The target is a bacterial TenA family transcriptional regulator, or possibly one domain of it. Its site is almost entirely helical and combines hydrophobic side chains with many charged ones.

Target sequence: MSKVTETSSATRARSVHHPSVKRELSESPHPDWVQRMIPGLQRELAEVLDCPLFRATVEGPLPERSWRNTVKEFFGVVESFPKYMGISLAKTTFGRRPGDALARDWLIGNIRTEARHAQWYIDWAVGLGIRYEELVEHRPGPEVLAVQEFLWSMAYRGSLAESFAAVNYAIEGSTGEWTRLVIPAFRQYFGDDKQTLMWLVEHAEYDDAHPREALELIKLTVTDEADQRKTEYAARRSLQLFRRGFDACHTLHTAPGRGLDPHAL

Starting nanobody (VHH) sequence: DVQLVESGGGLVQPGGSLRLSCAASESFFWSFFMAWYRQGPGEQRELVAVIISPDFTKYADSVKGRFTISRDNAKNMVYLLMSNLRPEDTAVYYCNRNFDGPWGQGTQVTVSS

Predicted starting complex, target first:
């Protein structure tokens, strides 16, 4: 995601992103609990990236039916991203916690950026042959519903740190990685169709700054050891559910009794 | 932006080995997908190897069985172990997360007797 550029010092001295906010979200040393958390999260991310759908996609040809299922199933999650962050924004209160002011400013800027991503996702879905009504009326199966409802639960009932961990760190961060993994197959499939590829390109070329900034915000907003454990759980479970969601979208095309070849489309 | 710096190239005789290194300037956590590319004299850049996990790697047909990609997340490093090198492996080698760039300076590998 592109950052807001510098503004002149004249009448436009203030920008959407105050320079001091950007400096305060620069990567800092990880406290012990974060250092202990990261290897487990890396293992969960590896499981997501190693799922049969992504393996089949990398090996080719593009498993079209599985991707049509996947895109339909996850629309509710993608469309809800600014909403999750809106609920997180409502949790910020000046003077309550270290970092609430930074979190508020970051969320307002990020919500504006993310608000347009739903249309890019719709363009991708239409490119795959999904009708608009089919997409927006789709109801997910149990595995993707679990992803969707877990993120709503973290946004509504979780702490600010839990919400950042599930939504902005785990799901958004891993999305940068899996889109980067699969985009060569989609470029081969769609050629130079930039409009259809926009959602994938934006996420594949997504600056590591957003997930890194989310981790810095987690460090600044976590309240105690119990919240640290809940925050780690939120991130880890999000990735676990994400993997199961992708598996379900691919498994529907390779149902038991047809053999176990994930490339059978 | 994470910067990637390639090293470990050099002059080697046919049949020899080299290990290339790719160092990331910042956290490696979200740089999980990594790849090596190469560009020979007068040729287009081509994908050589990809790593997602130890059990999920992919290689160009021209290097299968001779090259091995690996990573060390604790050191923010990705490696390419090249063995049984041939003159046609002569190229500038690059590591990258994006198939379109931006590209670093790369590291030169020259295989000649």
């Amino acid at each position: 995601m592109s950052k807001v550029t510098e503004t002149s010092s004249a009448t436009r001295a203030r920008s959407v992103h105050h320079p001091s906010v950007k400096r305060e979200l620069s990567e800092s040393p990880h406290p012990d609990w974060v250092q202990r958390m990261i290897p487990g999260l890396q293992r969960e991310l590896a499981e997501v990236l190693d799922c049969p759908l992504f393996r089949a996609t990398v090996e080719g040809p593009l498993p079209e039916r599985s991707w049509r299922n996947t895109v339909k199933e996850f629309f509710g999650v993608v469309e809800s991203f600014p909403k999750y962050m809106g609920i997180s924004l409502a949790k910020t209160t000046f003077g309550r916690r270290p970092g609430d002011a930074l979190a508020r400013d970051w969320l307002i800027g990020n919500i504006r950026t993310e608000a347009r991503h739903a249309q890019w996702y719709i363009d991708w879905a239409v490119g795959l042959g999904i009708r608009y009504e089919e997409l927006v009326e789709h109801r997910p199966g149990p595995e993707v519903l679990a992803v969707q409802e877990f993120l709503w639960s973290m946004a509504y009932r979780g702490s600010l740190a839990e919400s950042f961990a599930a939504v902005n760190y785990a799901i958004e961060g891993s999305t940068g990685e899996w889109t980067r993994l699969v985009i060569p197959a989609f470029r081969q499939y769609f050629g130079d169709d930039k409009q259809t590829l926009m959602w994938l390109v934006e996420h594949a070329e997504y600056d590591d700054a957003h997930p890194r900034e989310a981790l810095e915000l987690i460090k600044l907003t976590v309240t105690d050891e119990a919240d640290q454990r809940k925050t780690e759980y939120a991130a880890r479970r999000s990735l676990q559910l994400f993997r199961r969601g992708f598996d379900a979208c691919h498994t529907l095309h390779t149902a038991p009794g047809r053999g176990l070849d994930p490339h059978a489309l | 932006d994470v910067q990637l710096v390639e090293s470990g190239g050099g002059l080697v005789q046919p049949g020899g080995s080299l290990r290339l290194s790719c160092a990331a300037s910042e956290s490696f956590f979200w740089s999980f997908f990594m790849a090596w590319y190469r560009q020979g004299p007068g040729e287009q850049r081509e994908l050589v190897a990809v790593i997602i996990s130890p059990d999920f790697t992919k290689y160009a047909d021209s290097v299968k069985g001779r090259f091995t990609i690996s990573r060390d997340n604790a050191k923010n490093m990705v490696y390419l172990l090249m063995s049984n090198l041939r003159p046609e492996d002569t190229a500038v080698y690059y590591c990258n997360r994006n198939f379109d760039g931006p590209w670093g300076q790369g590291t030169q590998v020259t295989v000649s007797s």

Residues are numbered sequentially along each chain, not by an antibody scheme. All structures and shifts in binding described here are computed predictions, not measurements.

In the starting model, the binder's CDR1 lies against target Leu45, Leu49 and Tyr169, and its backbone hydrogen-bonds to target Glu177. CDR2 meets the target around Arg55 and Val58, while CDR3 makes mostly charged contacts. Each round is compared with the baseline, the best design so far.

Round 1 changes binder Ile52 to Arg in CDR2, and predicted affinity falls. The isoleucine rests against target Leu49 and Leu181, whereas the arginine variant cannot be placed reliably. A long, charged side chain probably suits these two leucines poorly. The starting design remains the baseline.

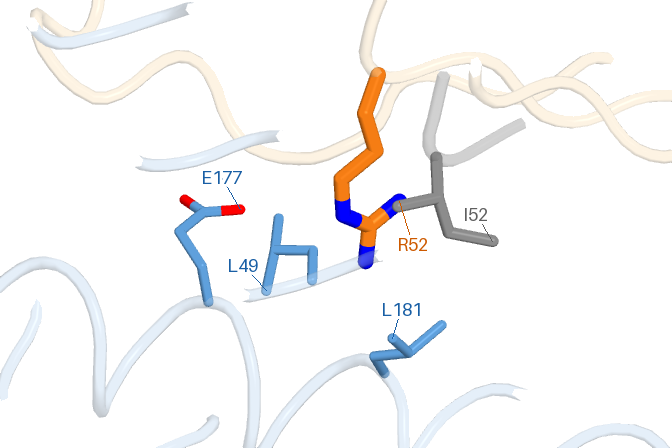
Binder Ile52 to Arg, with the old side chain in gray, the new one in orange, and target Leu49, Glu177 and Leu181 in blue. Here and below, any dashes link polar atoms that lie close in one sampled model; only those that persist from model to model count as bonds in the text.

In round 2, binder Phe29 to Trp in CDR1 leaves predicted affinity about the same. Both rings contact target Ile38, Leu41, Gln42 and Tyr169. The larger indole seems to fit without finding a new partner, and the change is not kept.

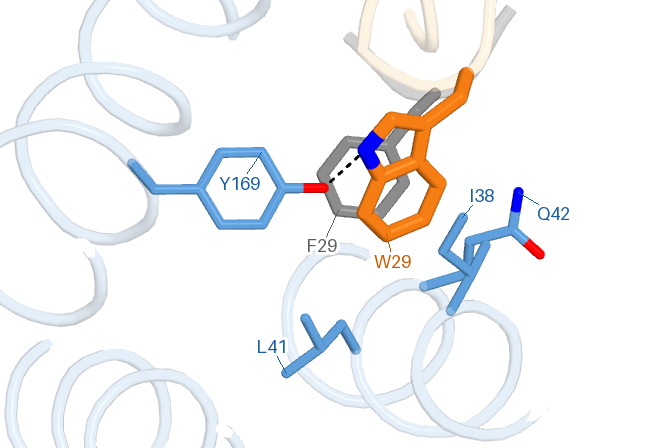
Binder Phe29 to Trp, beside target Ile38, Leu41, Gln42 and Tyr169.

Round 3 changes binder Phe33 to Val in CDR1, and predicted affinity rises. The backbone hydrogen bond to target Glu177 and the contact with target Leu181 persist, while other packing shifts from target Arg180 to Glu177. A compact, branched side chain may fit better where the loop runs close to the helix. Val33 enters the baseline.

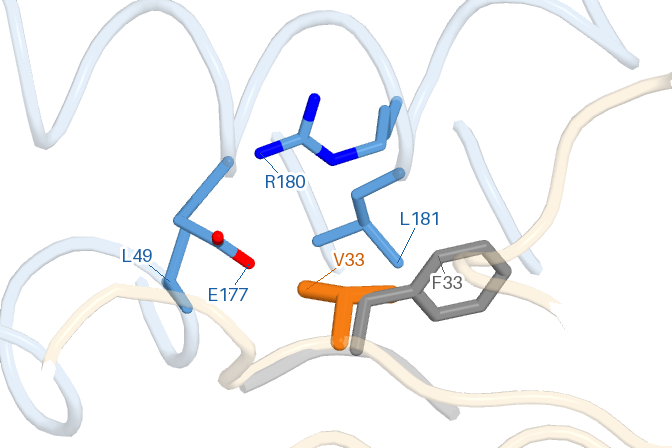
Binder Phe33 to Val, with target Leu49, Glu177, Arg180 and Leu181.

Round 4 combines two CDR1 changes, binder Phe29 to Glu and Trp30 to Phe. Predicted affinity rises. In the current baseline, Phe29 touches target Ile38 and Gln42. The glutamate keeps both, adds a backbone hydrogen bond to Gln42, and both touches and hydrogen-bonds to target Tyr169. Binder Phe30 retains the tryptophan's contacts with target Leu45 and Tyr169, and exchanges Ala170 for Gly173, Ser174, Glu177 and Pro211. Nearby, binder Glu26 gains a salt bridge to target Arg212. The added polar bonds, a better seated ring or both could be responsible, so neither change can be credited alone. Both are carried forward.

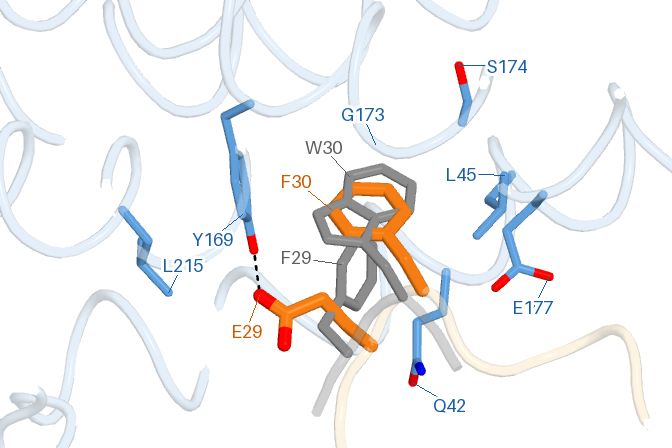
Binder Phe29 to Glu and Trp30 to Phe, among target residues including Gln42, Leu45, Tyr169 and Glu177.

With binder Val33 to Ser in round 5, predicted affinity falls sharply. Valine sits against target Glu177, Arg180 and Leu181, and the serine variant has no dependable modelled pose. Taken with round 3, this suggests that the position benefits from a compact side chain only if it still offers nonpolar surface. Val33 stays.

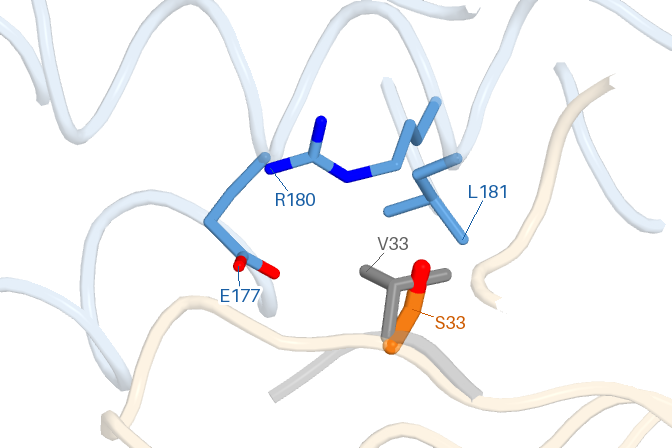
Binder Val33 to Ser, overlaid on the earlier design's pose, with target Glu177, Arg180 and Leu181.

Round 6 changes binder Phe28 to Gly in CDR1, bringing a large fall in predicted affinity. The ring leans on target Arg212, while glycine makes no lasting contact. Binder Glu29 gains a hydrogen bond to target His30 but loses packing against target Gln42 and Tyr169. Glycine may therefore loosen the loop as well as remove a contact. The baseline stands.

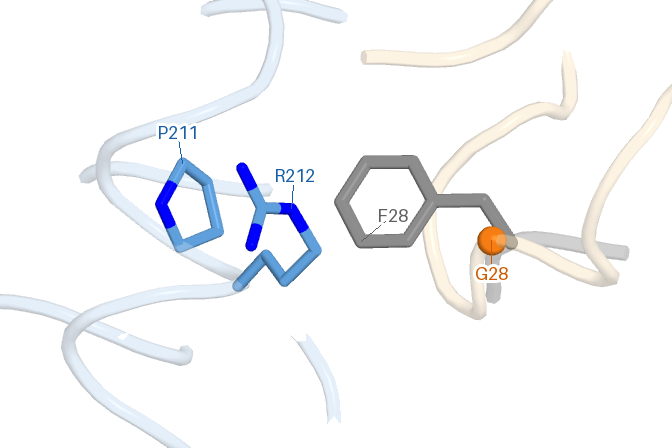
Binder Phe28 to Gly, near target Pro211 and Arg212.

Round 7 tries binder Phe28 to Arg, and predicted affinity falls. Packing against target Arg212 gives way to two positive charges close together, and binder Glu26 loses its salt bridge to that same arginine. Binder Glu29 again loses some packing. Repulsion plausibly contributes, although round 6 suggests that losing the ring is costly in itself. Phe28 is retained.

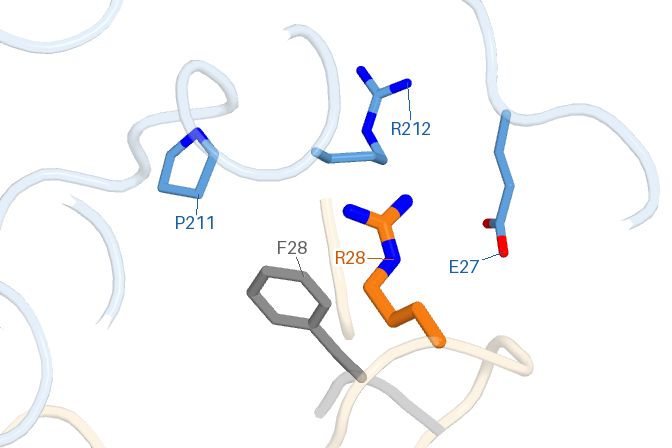
Binder Phe28 to Arg, with target Glu27, Pro211 and Arg212.

In round 8, binder Phe32 to Tyr in CDR1 makes predicted affinity fall steeply. Phenylalanine contacts target Gln42, Leu45, Ala46 and Leu49. Tyrosine keeps only the last two, along with the backbone hydrogen bond to target Glu177. Binder Glu26 and Phe28 also lose hold of target Arg212, though some new contacts form elsewhere. The added hydroxyl probably fits this largely nonpolar patch badly and displaces the loop. The change is dropped.

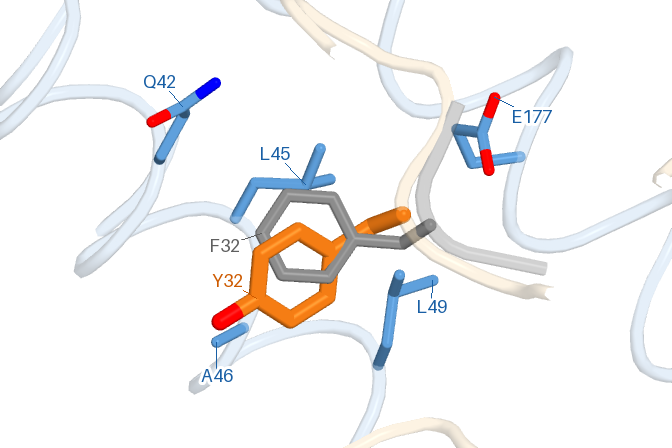
Binder Phe32 to Tyr, with target Gln42, Leu45, Ala46, Leu49 and Glu177.

Round 9 changes binder Lys58 to Gln in CDR2. Predicted affinity falls by a wide margin. The lysine hydrogen-bonds to the backbone of target Val58 and Glu59 and lies against that valine; no trustworthy pose emerges for the variant. Glutamine, shorter and neutral, may be unable to replace an ammonium group reaching toward backbone carbonyls. The binder keeps Lys58.

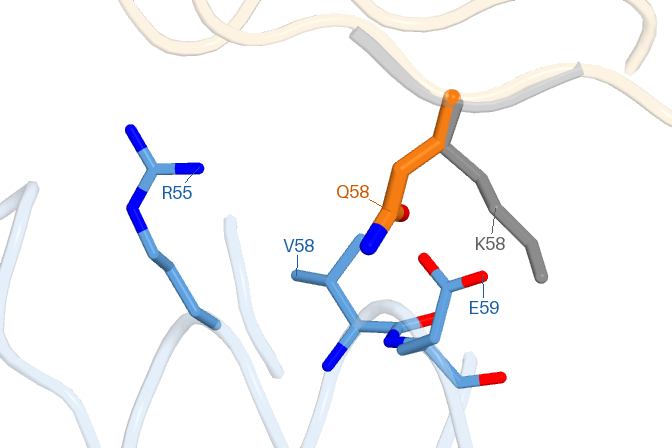
Binder Lys58 to Gln, superposed on the earlier design's pose, with target Arg55, Val58 and Glu59.

With binder Phe32 to Leu in round 10, predicted affinity rises. Leucine preserves the contacts with target Gln42, Leu45, Ala46 and Leu49 and the backbone bond to target Glu177. Around it, binder Phe30 gains a backbone hydrogen bond to target Arg180 and binder Val33 reaches target Leu49, while the losses include a salt bridge from binder Arg97 to target Glu177. A smaller hydrophobe may let the loop settle more comfortably over the same patch. Leu32 joins the baseline.

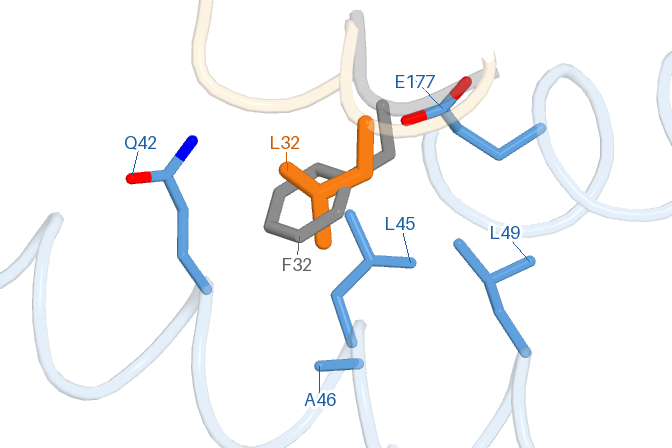
Binder Phe32 to Leu, beside target Gln42, Leu45, Ala46, Leu49 and Glu177.

Round 11 changes binder Leu32 to Ser, and predicted affinity falls sharply. The variant's position on the target is uncertain, so its contacts cannot be compared. Serine is presumably too small and polar to cover target Leu45, Ala46 and Leu49 as leucine does. Leu32 remains.

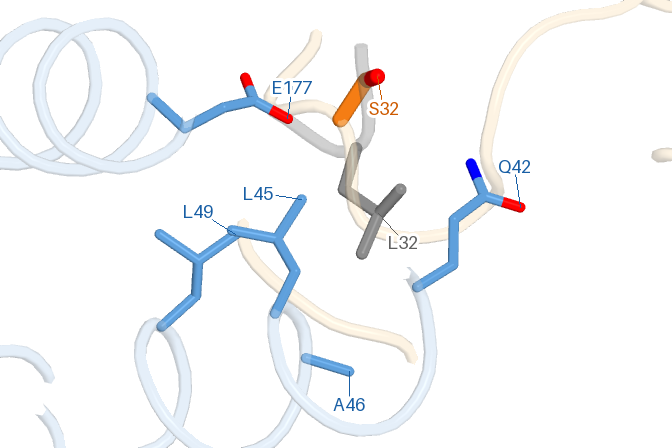
Binder Leu32 to Ser, overlaid on the earlier design's pose, with target residues including Leu45, Ala46 and Leu49.

Round 12 pairs binder Phe56 to Met in CDR2 with Arg97 to Lys in CDR3. A large fall in predicted affinity follows. Methionine keeps the ring's contacts with target Asp50 and Arg55 but loses Val58 and Leu181. Lysine, like arginine, forms a salt bridge to target Asp208 and sits near the positive charge of target Arg180. Lost hydrophobic packing is the more visible explanation, but the two changes are not tested separately. Neither is kept.

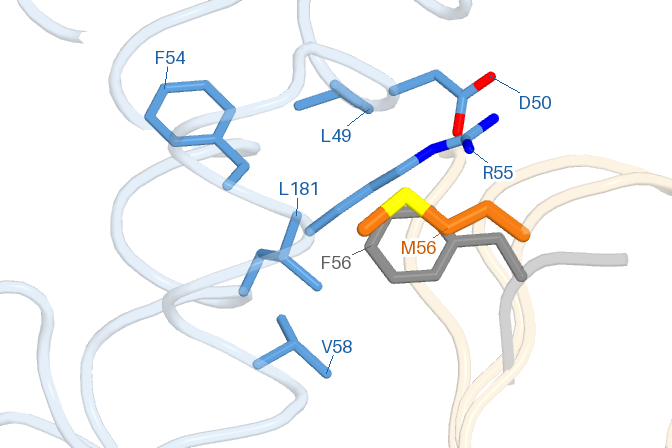
Binder Phe56 to Met, among target residues including Asp50, Arg55, Val58 and Leu181.

In round 13, binder Phe99 to Ala in CDR3 makes predicted affinity rise. The ring lies against target Arg187, whereas alanine only grazes target Ala204 and Glu205. These contacts do not explain the gain, though a bulky hydrophobe may be awkward on this charged part of the site. Ala99 is carried forward.

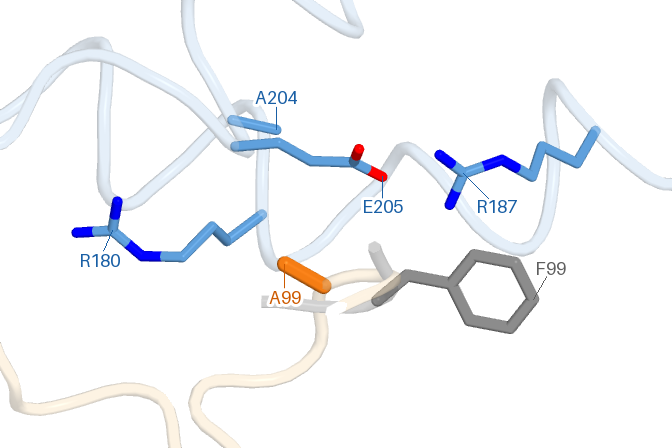
Binder Phe99 to Ala, with target Arg180, Arg187, Ala204 and Glu205.

Round 14 changes binder Phe28 to Ser, and predicted affinity falls. In this baseline the ring spans target Asp208, Pro211 and Arg212, but serine merely brushes target Gln42 and Asp208. The salt bridge from binder Glu26 to target Arg212 disappears too. A small polar group apparently cannot substitute for a broad ring against proline and arginine. The baseline is unchanged.

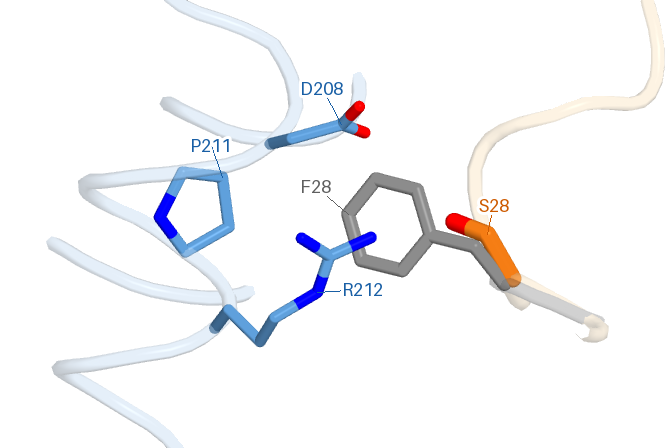
Binder Phe28 to Ser, near target Asp208, Pro211 and Arg212.

With binder Glu29 to Asp in round 15, predicted affinity falls steeply. Aspartate keeps the contact with target Ile38 and the backbone bond to target Gln42, but loses both packing and hydrogen bonding with target Tyr169. It instead bonds to target His30, close to the negative charge of target Glu27. Binder Phe30 also loses its backbone bond to target Arg180. Since the charge is the same, the reach given by one extra methylene appears to matter. Glu29 stays.

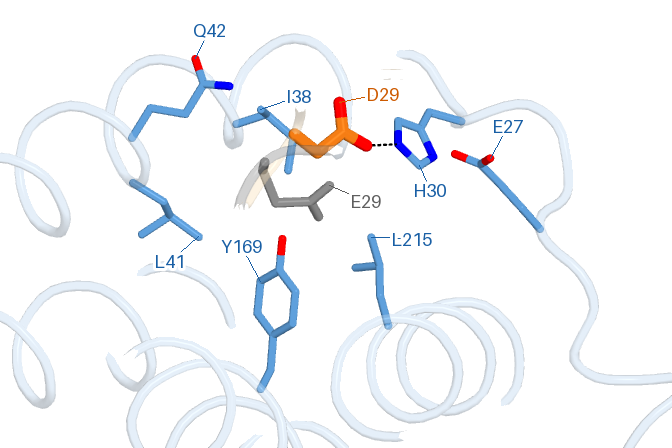
Binder Glu29 to Asp, among target residues including Glu27, His30, Gln42 and Tyr169.

Round 16 tries binder Phe28 to Glu, giving a large fall in predicted affinity. Packing against target Asp208, Pro211 and Arg212 is replaced by a faint contact with target Gln42. Binder Glu26 loses its salt bridge, and binder Asp55 its backbone bond to target Arg55. Glutamate could in principle pair with target Arg212, but does not in the model, which again points to a need for packing at this position. Phe28 is kept.

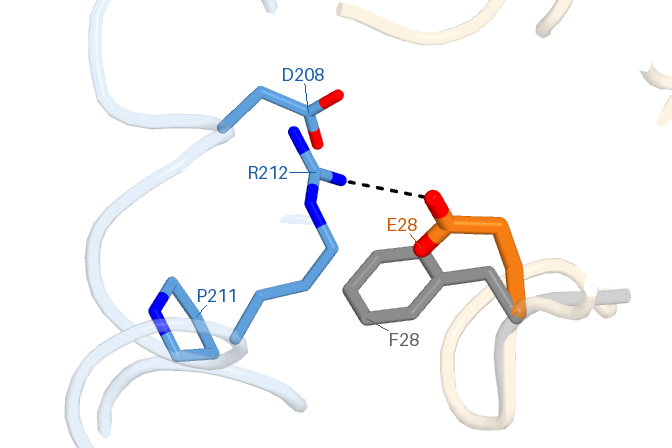
Binder Phe28 to Glu, beside target Asp208, Pro211 and Arg212.

Round 17 changes binder Leu32 to His. Predicted affinity falls sharply. Histidine retains leucine's contacts and adds packing and a hydrogen bond at target Gln42, so its own contacts do not account for the result. Burying a polar ring against target Leu45 and Leu49 may cost more than that bond returns. In addition, binder Phe30 loses its backbone bond to target Arg180, and binder Asp55 approaches the like charge of target Asp50. The change is not adopted.

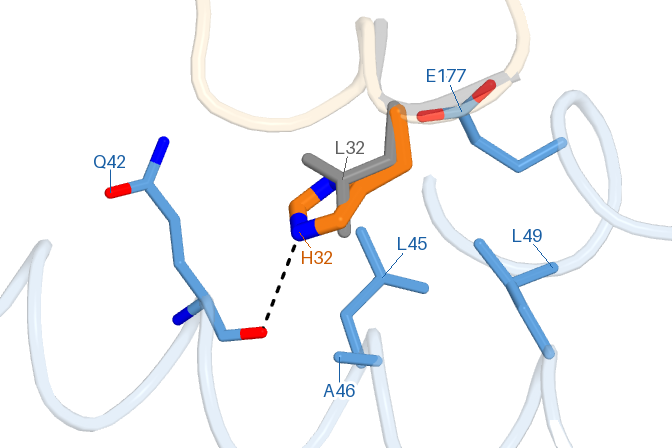
Binder Leu32 to His, with target Gln42, Leu45, Ala46, Leu49 and Glu177.

The best design overall comes from round 13 and carries Phe29 to Glu, Trp30 to Phe, Phe32 to Leu, Phe33 to Val and Phe99 to Ala. Its predicted affinity is far above that of the start, and its interface is modelled with confidence.

Final sequence: DVQLVESGGGLVQPGGSLRLSCAASESFEFSLVMAWYRQGPGEQRELVAVIISPDFTKYADSVKGRFTISRDNAKNMVYLLMSNLRPEDTAVYYCNRNADGPWGQGTQVTVSS

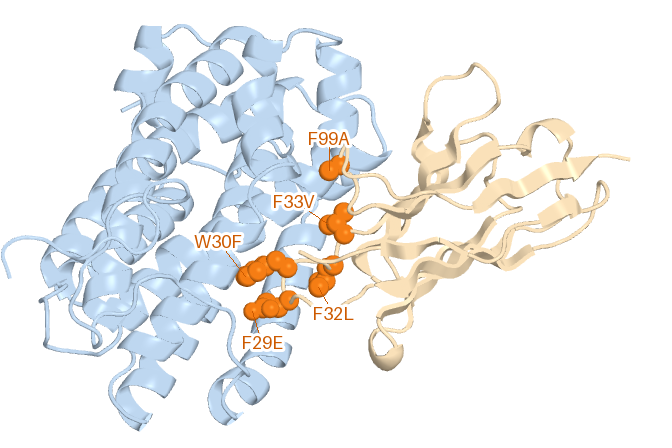
The whole final complex, with the target in pale blue, the binder in pale orange, and side chains that differ from the start as orange spheres.

Against this target, the predictions favor an interface led by CDR1, with the backbone of binder residues 31 to 33 hydrogen-bonded to target Glu177. Binder positions 32 and 33 do best with moderately sized aliphatic side chains, leucine and valine, which together cover target Leu45, Leu49 and Leu181. Binder position 28 favors phenylalanine against target Pro211 and Arg212 over every replacement tried. Binder Glu29 and Phe30 are favored as a pair, supplying an acid long enough to reach target Tyr169 and a ring that lies over target Gly173 and Ser174.

In the binder's CDR2, the predictions support hydrophobic Ile52, a lysine at 58 to reach the target backbone and, less certainly, the ring of Phe56. In its CDR3, Arg97 pairs with target Asp208, and alanine is preferred to phenylalanine at 99. The binder changes to avoid, on these predictions, are polar or charged groups facing the target's leucines, removal of the ring at 28, and a shorter acid at 29.